The surface we are looking at belongs to a DUF4375 domain-containing protein from Brevibacillus. It is made mostly of helices, with exposed hydrophobic side chains flanked by acidic ones, and a short strand and its loop to one side. Over it lies a 67-residue minibinder with three helices.

Here is the target, which may be one domain of the protein: MYNLWKYIQILKLTGKKEHEGDQLINLLDLQIKFNEVLKKKLTIEEFEQWVYVTPEIAEHYGHALYLELISLDFKGKYIDLDLEQLLTPVMPFGELEYRIIKEELELVASDTNDIDKVLDNIYENYCDGYSFLRFLGLSFALLGGSNGTLIINEGVRELLREEAKRLLRFIEVDKIRITGMFEYDDFRDSEYRIELTNVELMLRKLEEKIQEK

And here is the starting binder: MRRVSFSEDDARAFSPAHYLRIVAEVMRIFKRNNLDPDDLSEVLSRLKEVYNRFRRRLARRSRRRRR

The two are predicted to dock like this:
Amino acid sequence: MYNLWKYIQILKLTGKKEHEGDQLINLLDLQIKFNEVLKKKLTIEEFEQWVYVTPEIAEHYGHALYLELISLDFKGKYIDLDLEQLLTPVMPFGELEYRIIKEELELVASDTNDIDKVLDNIYENYCDGYSFLRFLGLSFALLGGSNGTLIINEGVRELLREEAKRLLRFIEVDKIRITGMFEYDDFRDSEYRIELTNVELMLRKLEEKIQEK
Amino acid sequence: MRRVSFSEDDARAFSPAHYLRIVAEVMRIFKRNNLDPDDLSEVLSRLKEVYNRFRRRLARRSRRRRR
């Protein structure tokens, strides 16, 4: 009864949006939200509120999934497991994770003003399982410090751009194939996996650039 | 062609000896550049977790191949 009432109120909201010409949330936006709650980058409470106001879930995934989501016991001690069991089967993690990692690397490869934040995200992705990000992740750790602001000269920035471009080439041709959340296959010949086999040399070159004022 | 995400090069790159070399190199860079030791402690903790995750993945793939 209570969950059915929530569902009816949400249907009224969707109809109101349609009459007012508001933009609807697309499939990718839904998948990003699901990914964020599964990665614990979004709190359970924030996700719950978002679910109640996002009837587009039913439009893309069907009414059955949406009814199950709004019927979950979000205050229950098993909510994390319930969310994982409900959402994991419908998530295209390979494709979604590919887009996320590719976009982060493209920002490093460009002249983004947000390099500190992008490298922080790459560091977290490296730590969580994308080992091919090793040089970029370690570079953040060495450059970032506790103050949260990187002081990056042009020599350092060029090294980071070169590594990002190197990795992008492998990802775009499926030599590095992202297959799930923090899971990937590496089809590169060993001489190209330098961030795994010889990262010490890369880090010494980074240090040399840091010291070149 | 059958390609897996972990090879002999990957196993060597995340061997205990290689992990210790990377830890030593990171520590040396922090000291030479006078970086914050609290940040070093956090980085070393994250490197240990990365190493442990990789070693667990290797162990799972090894068991699968021996089947």
């Amino acid at each position: 009864m209570y969950n059915l009432w929530k569902y009816i109120q949400i249907l009224k909201l969707t109809g109101k949006k349609e009459h007012e010409g508001d933009q609807l949330i697309n499939l990718l936006d839904l998948q990003i939200k699901f990914n964020e709650v599964l990665k614990k980058k979004l709190t359970i409470e924030e996700f719950e509120q978002w679910v109640y106001v996002t009837p587009e879930i039913a439009e893309h995934y069907g009414h059955a999934l949406y009814l199950e989501l709004i019927s979950l016991d979000f205050k229950g001690k098993y909510i994390d497991l319930d969310l994982e069991q409900l959402l994991t089967p419908v998530m295209p993690f390979g494709e979604l994770e590919y887009r996320i990692i590719k976009e982060e690397l493209e920002l490093v490869a460009s002249d983004t003003n947000d390099i500190d934040k992008v490298l922080d995200n790459i560091y977290e992705n490296y730590c969580d399982g994308y080992s091919f990000l090793r040089f970029l992740g370690l570079s953040f750790a060495l450059l970032g410090g506790s103050n949260g602001t990187l002081i990056i000269n042009e020599g350092v920035r060029e090294l980071l751009r070169e590594e990002a471009k190197r990795l992008l080439r492998f990802i775009e041709v499926d030599k590095i194939r992202i297959t799930g959340m923090f899971e990937y296959d590496d089809f590169r010949d060993s001489e190209y996996r330098i961030e795994l086999t010889n990262v010490e040399l890369m880090l010494r070159k980074l240090e040399e650039k840091i010291q070149e004022k | 062609m059958r390609r897996v995400s972990f090879s002999e090069d990957d196993a060597r790159a995340f061997s205990p000896a290689h992990y210790l070399r990377i830890v030593a190199e990171v520590m040396r860079i922090f000291k030479r550049n006078n970086l914050d030791p609290d940040d070093l402690s956090e980085v070393l903790s994250r490197l240990k977790e990365v190493y442990n995750r990789f070693r667990r993945r290797l162990a799972r793939r090894s068991r699968r191949r021996r089947r």

Every structure and outcome here is a model's prediction, and experiments might disagree. All mutations are in the binder, and each mutant is compared with its parent, the best design so far.

## Mutant 1: positions 7 and 46

With p.Ser7Gln and p.Arg46Lys, predicted binding holds. Position 7, in the first helix, has no steady contact either way. In the third helix, lysine rests against target Tyr123 as arginine did, so in this pose either long, basic side chain seems to serve. We keep the starting design.

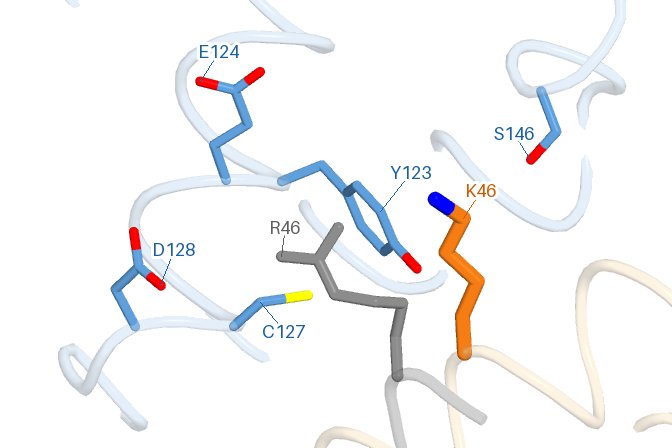
Here is p.Arg46Lys near target Tyr123 and Glu124, with the old side chain gray, the new one orange and target residues blue. Here and below, any dashes link polar atoms that lie close in one sampled model; a bond that most other predictions lack is treated as absent in the text.

## Mutant 2: positions 46, 47 and 57

In this model, p.Arg46Gln, p.Leu47Ser and p.Arg57Gln appear to leave the binder far worse at binding, with no reliable placement. In the parent, these third-helix residues lean on target Tyr123, graze Leu138, and brush Gly129 and Ser131, respectively. Removing positive charge beside an acidic surface may hurt, as may losing the leucine.

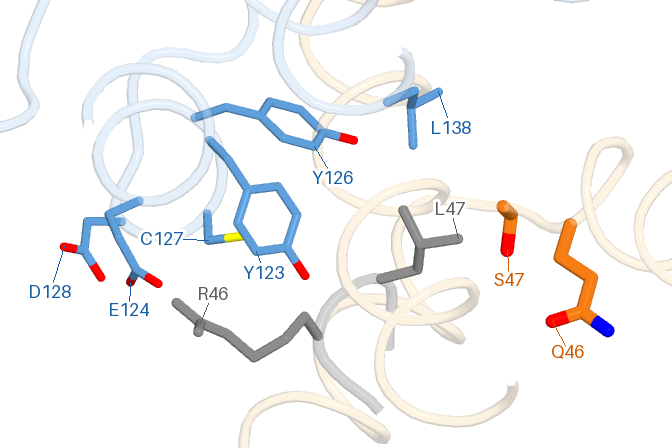
This overlay on the parent's pose shows p.Arg46Gln and p.Leu47Ser near target Tyr123 and Leu138.

## Mutant 3: positions 9, 22 and 49

The p.Asp9Asn, p.Ile22Val, p.Glu49Arg mutant is predicted to bind more avidly than the parent. Asn9 gives up a hydrogen bond to target Ser190 and a salt bridge to Arg193, but still lies against that arginine. Val22, in the second helix, keeps target Val199 and releases Glu200. Position 49, previously out of contact, now brings a positive charge near target Asp128, and binder Arg57 pairs with target Glu183. A better charge match is a plausible explanation, and all three mutations go forward.

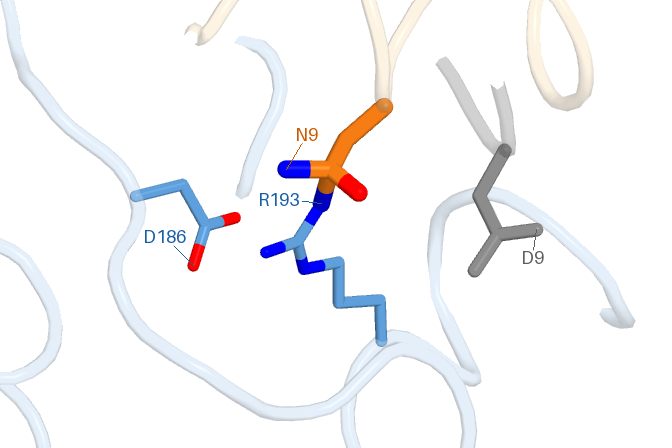
With the old binder laid onto the new pose, we see p.Asp9Asn beside target Asp186 and Arg193.

## Mutant 4: positions 6, 13 and 50

As a result of p.Phe6Ala, p.Ala13Glu and p.Val50Ile, a great deal of predicted affinity is gained. The pose shifts. Phe6 only grazed target Tyr184, whereas Ala6 nestles against it and forms a backbone-to-backbone hydrogen bond, perhaps because a small side chain lets the chains approach. Glu13 trades alanine's contact with target Leu196 for a light touch there and at Arg134. The larger Ile50 reaches beyond target Cys127 to Tyr123 and Tyr126. Credit cannot be divided, and this becomes the parent.

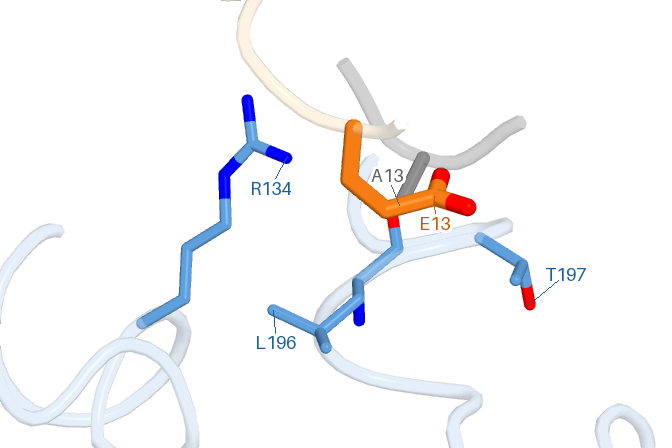
This is p.Ala13Glu, with target Arg134, Leu196 and Thr197.

## Mutant 5: positions 6 and 32

The changes p.Ala6Leu and p.Arg32Lys seem to hurt predicted binding badly. Leu6 loses both the backbone bond and the close fit with target Tyr184, and binder Arg3 lets go of target Asp185. In the second helix, Lys32 fails to keep arginine's salt bridge to target Glu207. Crowding at the strand is one likely cause.

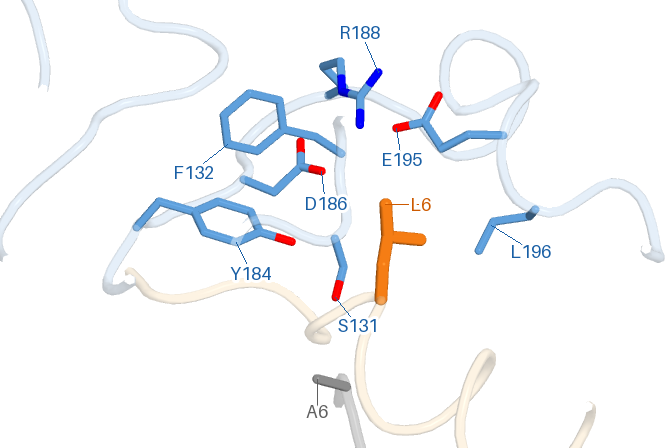
Here p.Ala6Leu sits near target Ser131 and Tyr184, with the old binder laid onto the new pose.

## Mutant 6: positions 1, 2 and 6

With p.Met1Asp, p.Arg2Tyr and p.Ala6Phe, predicted binding worsens sharply. The pose moves, and in the opening loop Tyr2 gains a backbone bond to target Asp186 and contact with Phe187. But Asp1 abandons methionine's contacts with target Lys175 and Phe187, and Phe6 loses Tyr184. Again, bulk at position 6 accompanies a loosened hold on the strand.

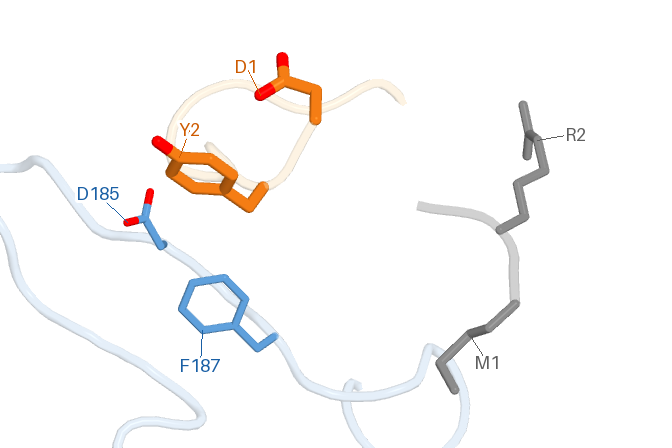
We see p.Arg2Tyr and p.Met1Asp near target Asp185 and Phe187, with the old binder laid onto the new pose.

## Mutant 7: positions 18, 46 and 53

In this model, p.His18Asn, p.Arg46Lys and p.Arg53Lys appear to weaken binding greatly, and no dependable pose emerges. In the parent, His18 rests on target Arg134, and Arg53 pairs with Asp128. Arg46 now hydrogen-bonds to the target backbone at Phe140, Ala141, Gly144 and Gly145. Lysine keeps the charge but lacks arginine's broad, branched hydrogen-bonding tip. That could explain why a swap tolerated earlier might cost more in this pose, though it isn't tested alone.

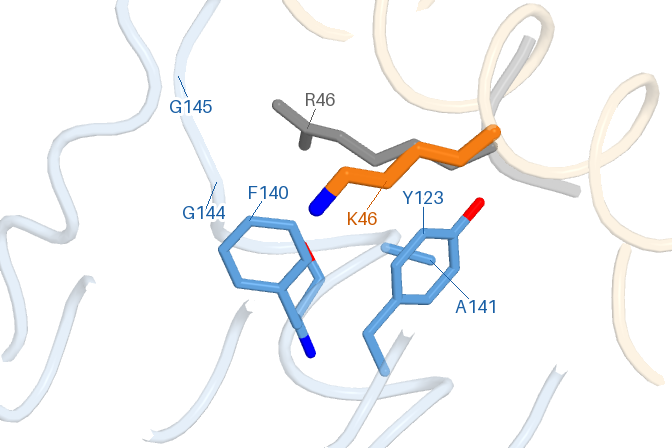
Overlaid on the parent's pose, p.Arg46Lys lies among target Tyr123, Phe140, Ala141, Gly144 and Gly145.

## Mutant 8: positions 53, 54 and 64

The p.Arg53Met, p.Phe54Asn, p.Arg64Lys mutant is expected to bind far less avidly than the parent, and cannot be placed with confidence. Methionine cannot reproduce Arg53's salt bridge to target Asp128, asparagine removes a ring that grazed Cys127, and lysine shortens the side chain that paired with Glu183. Any of these could loosen the third helix.

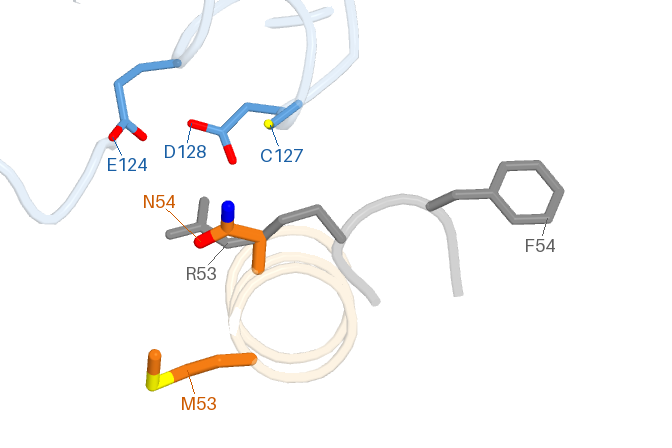
On the parent's pose, p.Arg53Met and p.Phe54Asn face target Glu124, Cys127 and Asp128.

## Mutant 9: positions 25 and 61

As a result of p.Glu25Lys and p.Arg61His, much predicted affinity is lost. Lys25 lies against target Leu203 just as glutamate did, but the shorter, mostly neutral His61 drops the salt bridge to target Glu183. The pose shifts, and binder Arg3 and Val4 lose contacts along the target strand. The missing bridge is a suspect, though the charge reversal may contribute.

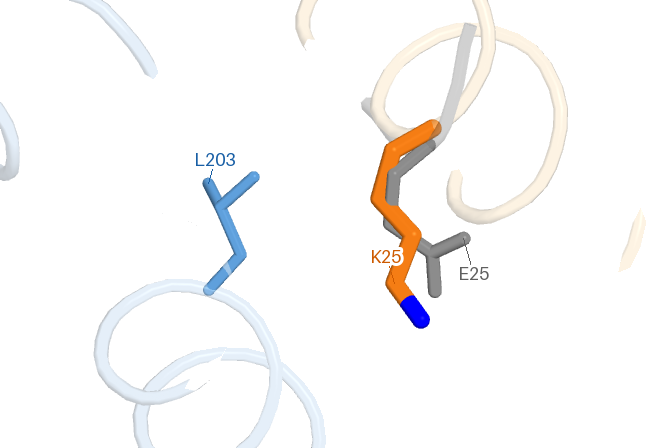
This is p.Glu25Lys at target Leu203, with the old binder laid onto the new pose.

## Mutant 10: positions 14, 32 and 61

The changes p.Phe14Leu, p.Arg32Val and p.Arg61Pro seem very damaging to predicted binding, leaving no trustworthy pose. Phe14 only skimmed target Tyr126, but the arginines formed salt bridges to target Glu207 and Glu183. Neither replacement can do that, and proline may also disrupt the third helix.

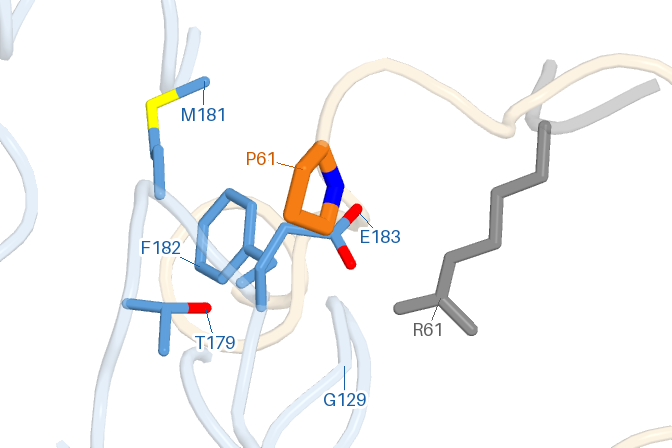
Laid onto the parent's pose, p.Arg61Pro appears near target Phe182 and Glu183.

## Mutant 11: positions 35 and 43

With p.Leu35Met and p.Val43Ala, predicted binding improves. In the loop after the second helix, Met35 gives up leucine's contact with target Leu142 and just brushes Leu143. Ala43 still meets Leu142, while binder Asp39 and Glu42 gain contacts with target Ile151 and Gly145, respectively. Less bulk may let the third helix settle, although other contacts are lost. Both mutations go forward.

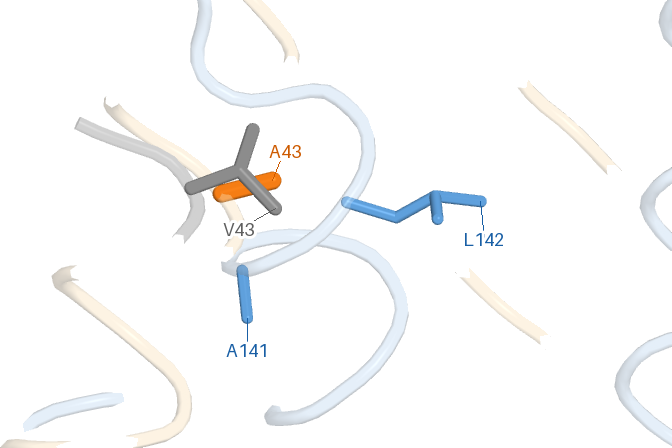
Here is p.Val43Ala beside target Ala141 and Leu142.

## Mutant 12: positions 6 and 39

In this model, p.Ala6Glu and p.Asp39Glu appear to make the binder much worse at binding. Glu39, in the third helix, retains aspartate's hydrogen bonds to target Ser146 and its contact with Ile151. Glu6 touches target Gly129 and Tyr184 but loses the backbone bond. That points to position 6, where every larger residue tried lacks this bond.

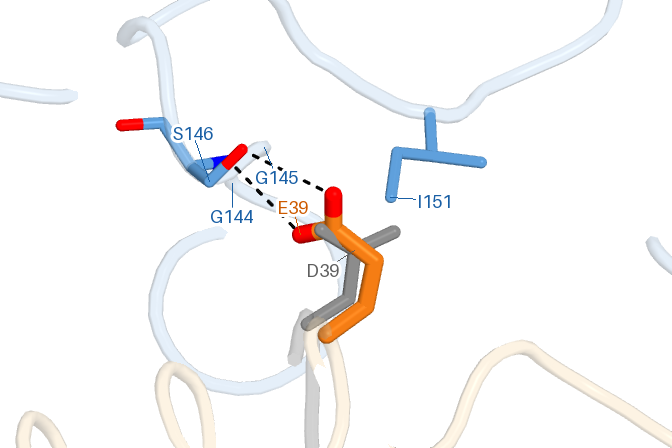
This is p.Asp39Glu, with target Gly145, Ser146 and Ile151.

## Mutant 13: positions 30 and 49

The p.Phe30Met, p.Arg49Trp mutant is predicted to bind far less avidly than the parent, with no convincing placement. Phe30, in the second helix, covered target Leu142, and Arg49 had formed a salt bridge with Glu124. A flexible methionine may cover the leucine less well, and tryptophan offers the acid no countercharge.

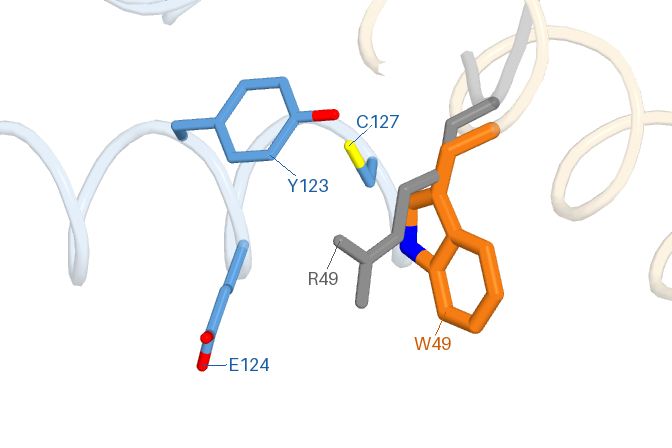
We see p.Arg49Trp near target Tyr123, Glu124 and Cys127.

## Mutant 14: positions 29, 33 and 35

As a result of p.Ile29Pro, p.Asn33Arg and p.Met35Ile, predicted affinity falls steeply, and the pose becomes uncertain. Ile29 lay against target Leu203 and Glu207, Asn33 hydrogen-bonded to Glu207 and Gln211, and Met35 had little contact. Proline could buckle the second helix, and arginine may be too long for asparagine's role.

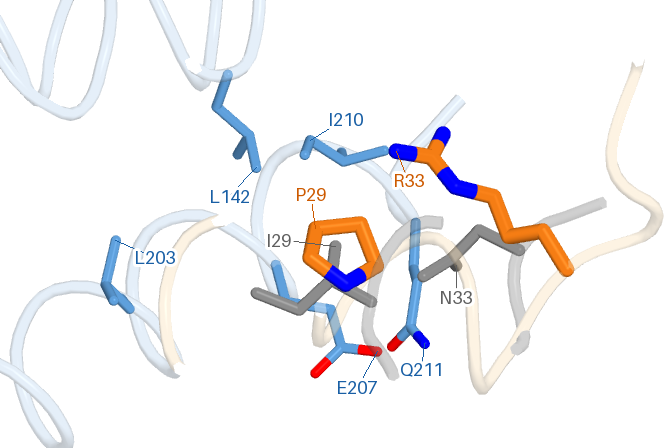
This overlay on the parent's pose shows p.Ile29Pro and p.Asn33Arg near target Leu203, Glu207 and Gln211.

## Mutant 15: positions 4 and 29

The changes p.Val4Lys and p.Ile29Asn seem to hurt predicted binding severely. Lys4 keeps the backbone bond to target Asp186 but puts a positive charge beside Arg193. The polar Asn29 only skims target Leu203 and Glu207, where isoleucine fitted closely. Repulsion and lost hydrophobic contact may both matter.

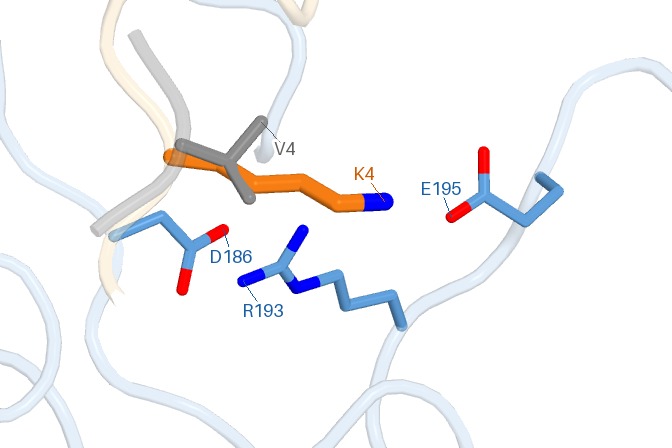
Here p.Val4Lys sits near target Asp186 and Arg193.

## Mutant 16: positions 5 and 14

With p.Ser5Thr and p.Phe14Ser, predicted binding improves. Thr5, like serine, only brushes target Tyr184 and Asp185, and Ser14 loses phenylalanine's faint contact with Tyr126, so their own contacts don't explain the gain. However, binder Asn9 and Glu13 now meet target Ser131, Glu13 with a hydrogen bond. Perhaps removing the ring lets the first helix reseat. This becomes the parent.

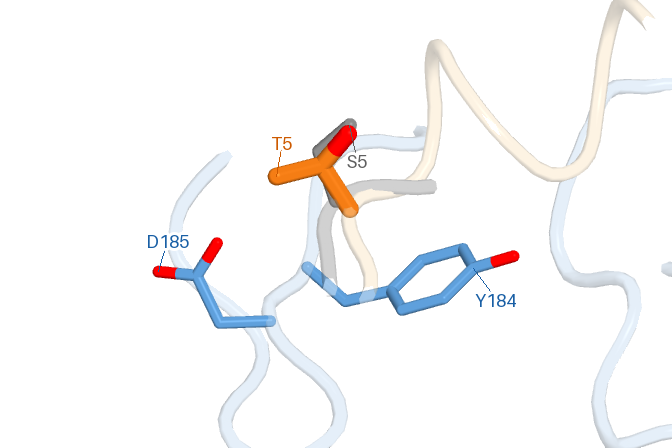
This is p.Ser5Thr alongside target Tyr184 and Asp185.

## Mutant 17: positions 3, 18 and 42

In this model, p.Arg3Tyr, p.His18Gly and p.Glu42Arg appear to leave binding about the same. Tyr3 loses the salt bridge to target Asp185 but still lies against it and Phe187. Gly18 gives up only a slight touch on target Arg134, and Arg42 keeps Gly145 while adding Ser146. These positions look tolerant, unless their effects cancel. The parent stays.

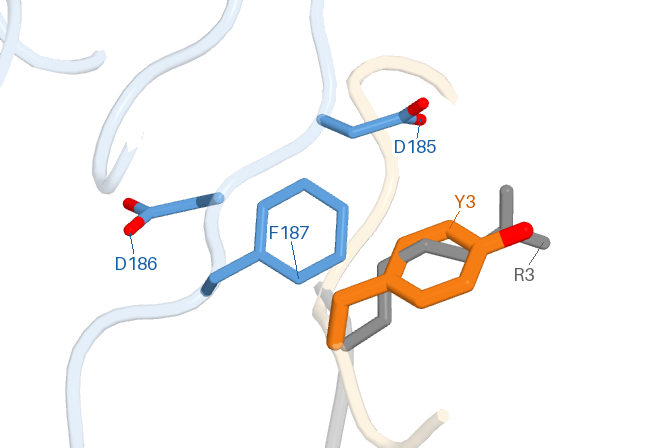
We see p.Arg3Tyr with target Asp185, Asp186 and Phe187.

## Mutant 18: positions 4 and 25

The p.Val4Leu, p.Glu25Ala mutant is expected to bind about as well as the parent. Leu4 preserves the backbone bond to target Asp186 and touches Arg193 without lysine's repelling charge. Ala25 retains only a light contact with target Leu203. Small gains and losses may balance, and the parent stays.

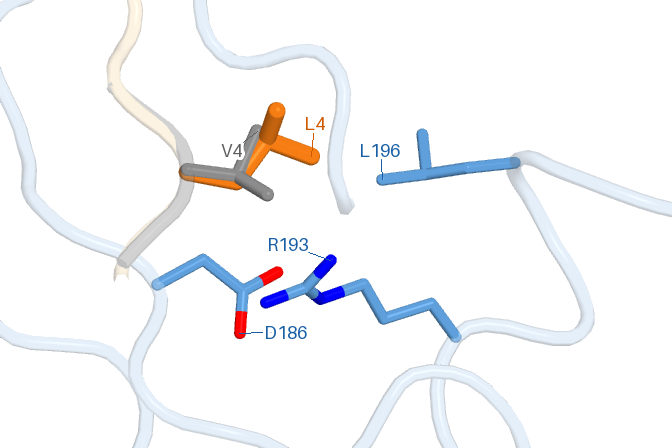
Here is p.Val4Leu near target Asp186, Arg193 and Leu196.

## What this target wants

The best design is mutant 16, which also carries the mutations of mutants 3, 4 and 11. It is predicted to bind far better than the start, with a confidently modelled interface.

Its sequence is: MRRVTASENDARESSPAHYLRVVAEVMRIFKRNNMDPDDLSEALSRLKRIYNRFRRRLARRSRRRRR

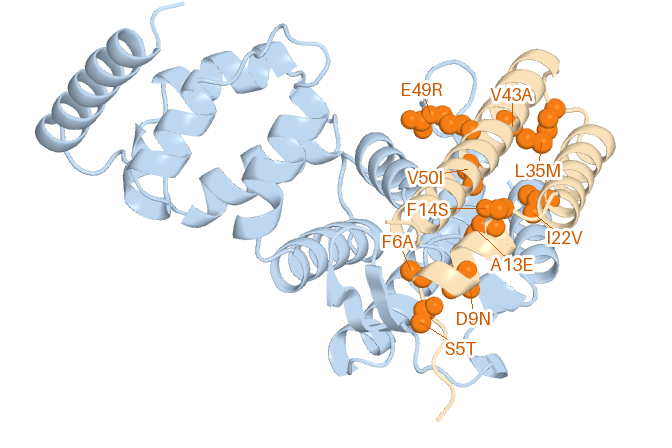
The whole final complex shows the target in pale blue, the binder in pale orange, and side chains that differ from the start as orange spheres.

Mutations always came in groups, so these lessons are inferences. Along the target strand, the predictions favor backbone pairing, with a small alanine at binder position 6 against Tyr184 and an uncharged valine or leucine at 4 against Asp186. Nearby, binder Asn9 hydrogen-bonds to target Tyr184, and Glu13 to Tyr126 and Ser131, while also pairing with Arg134.

In the middle, they favor hydrophobic side chains: binder Val26, Ile29 and Phe30 over target Leu142, with Ile29 also reaching Leu203, and binder Ile50 and Phe54 over target Tyr126 and Cys127.

Around that core, they favor arginine: at binder position 46 for target Tyr123 and the backbone at Ala141 and Gly145, at 49 and 53 for Glu124 and Asp128, at 61 for Glu183, and at 32 for Glu207.

The predictions argue against bulk at position 6, positive charge at 4, a polar residue at 29 and proline in the contacting helices. They also caution against replacing those arginines, even with lysine.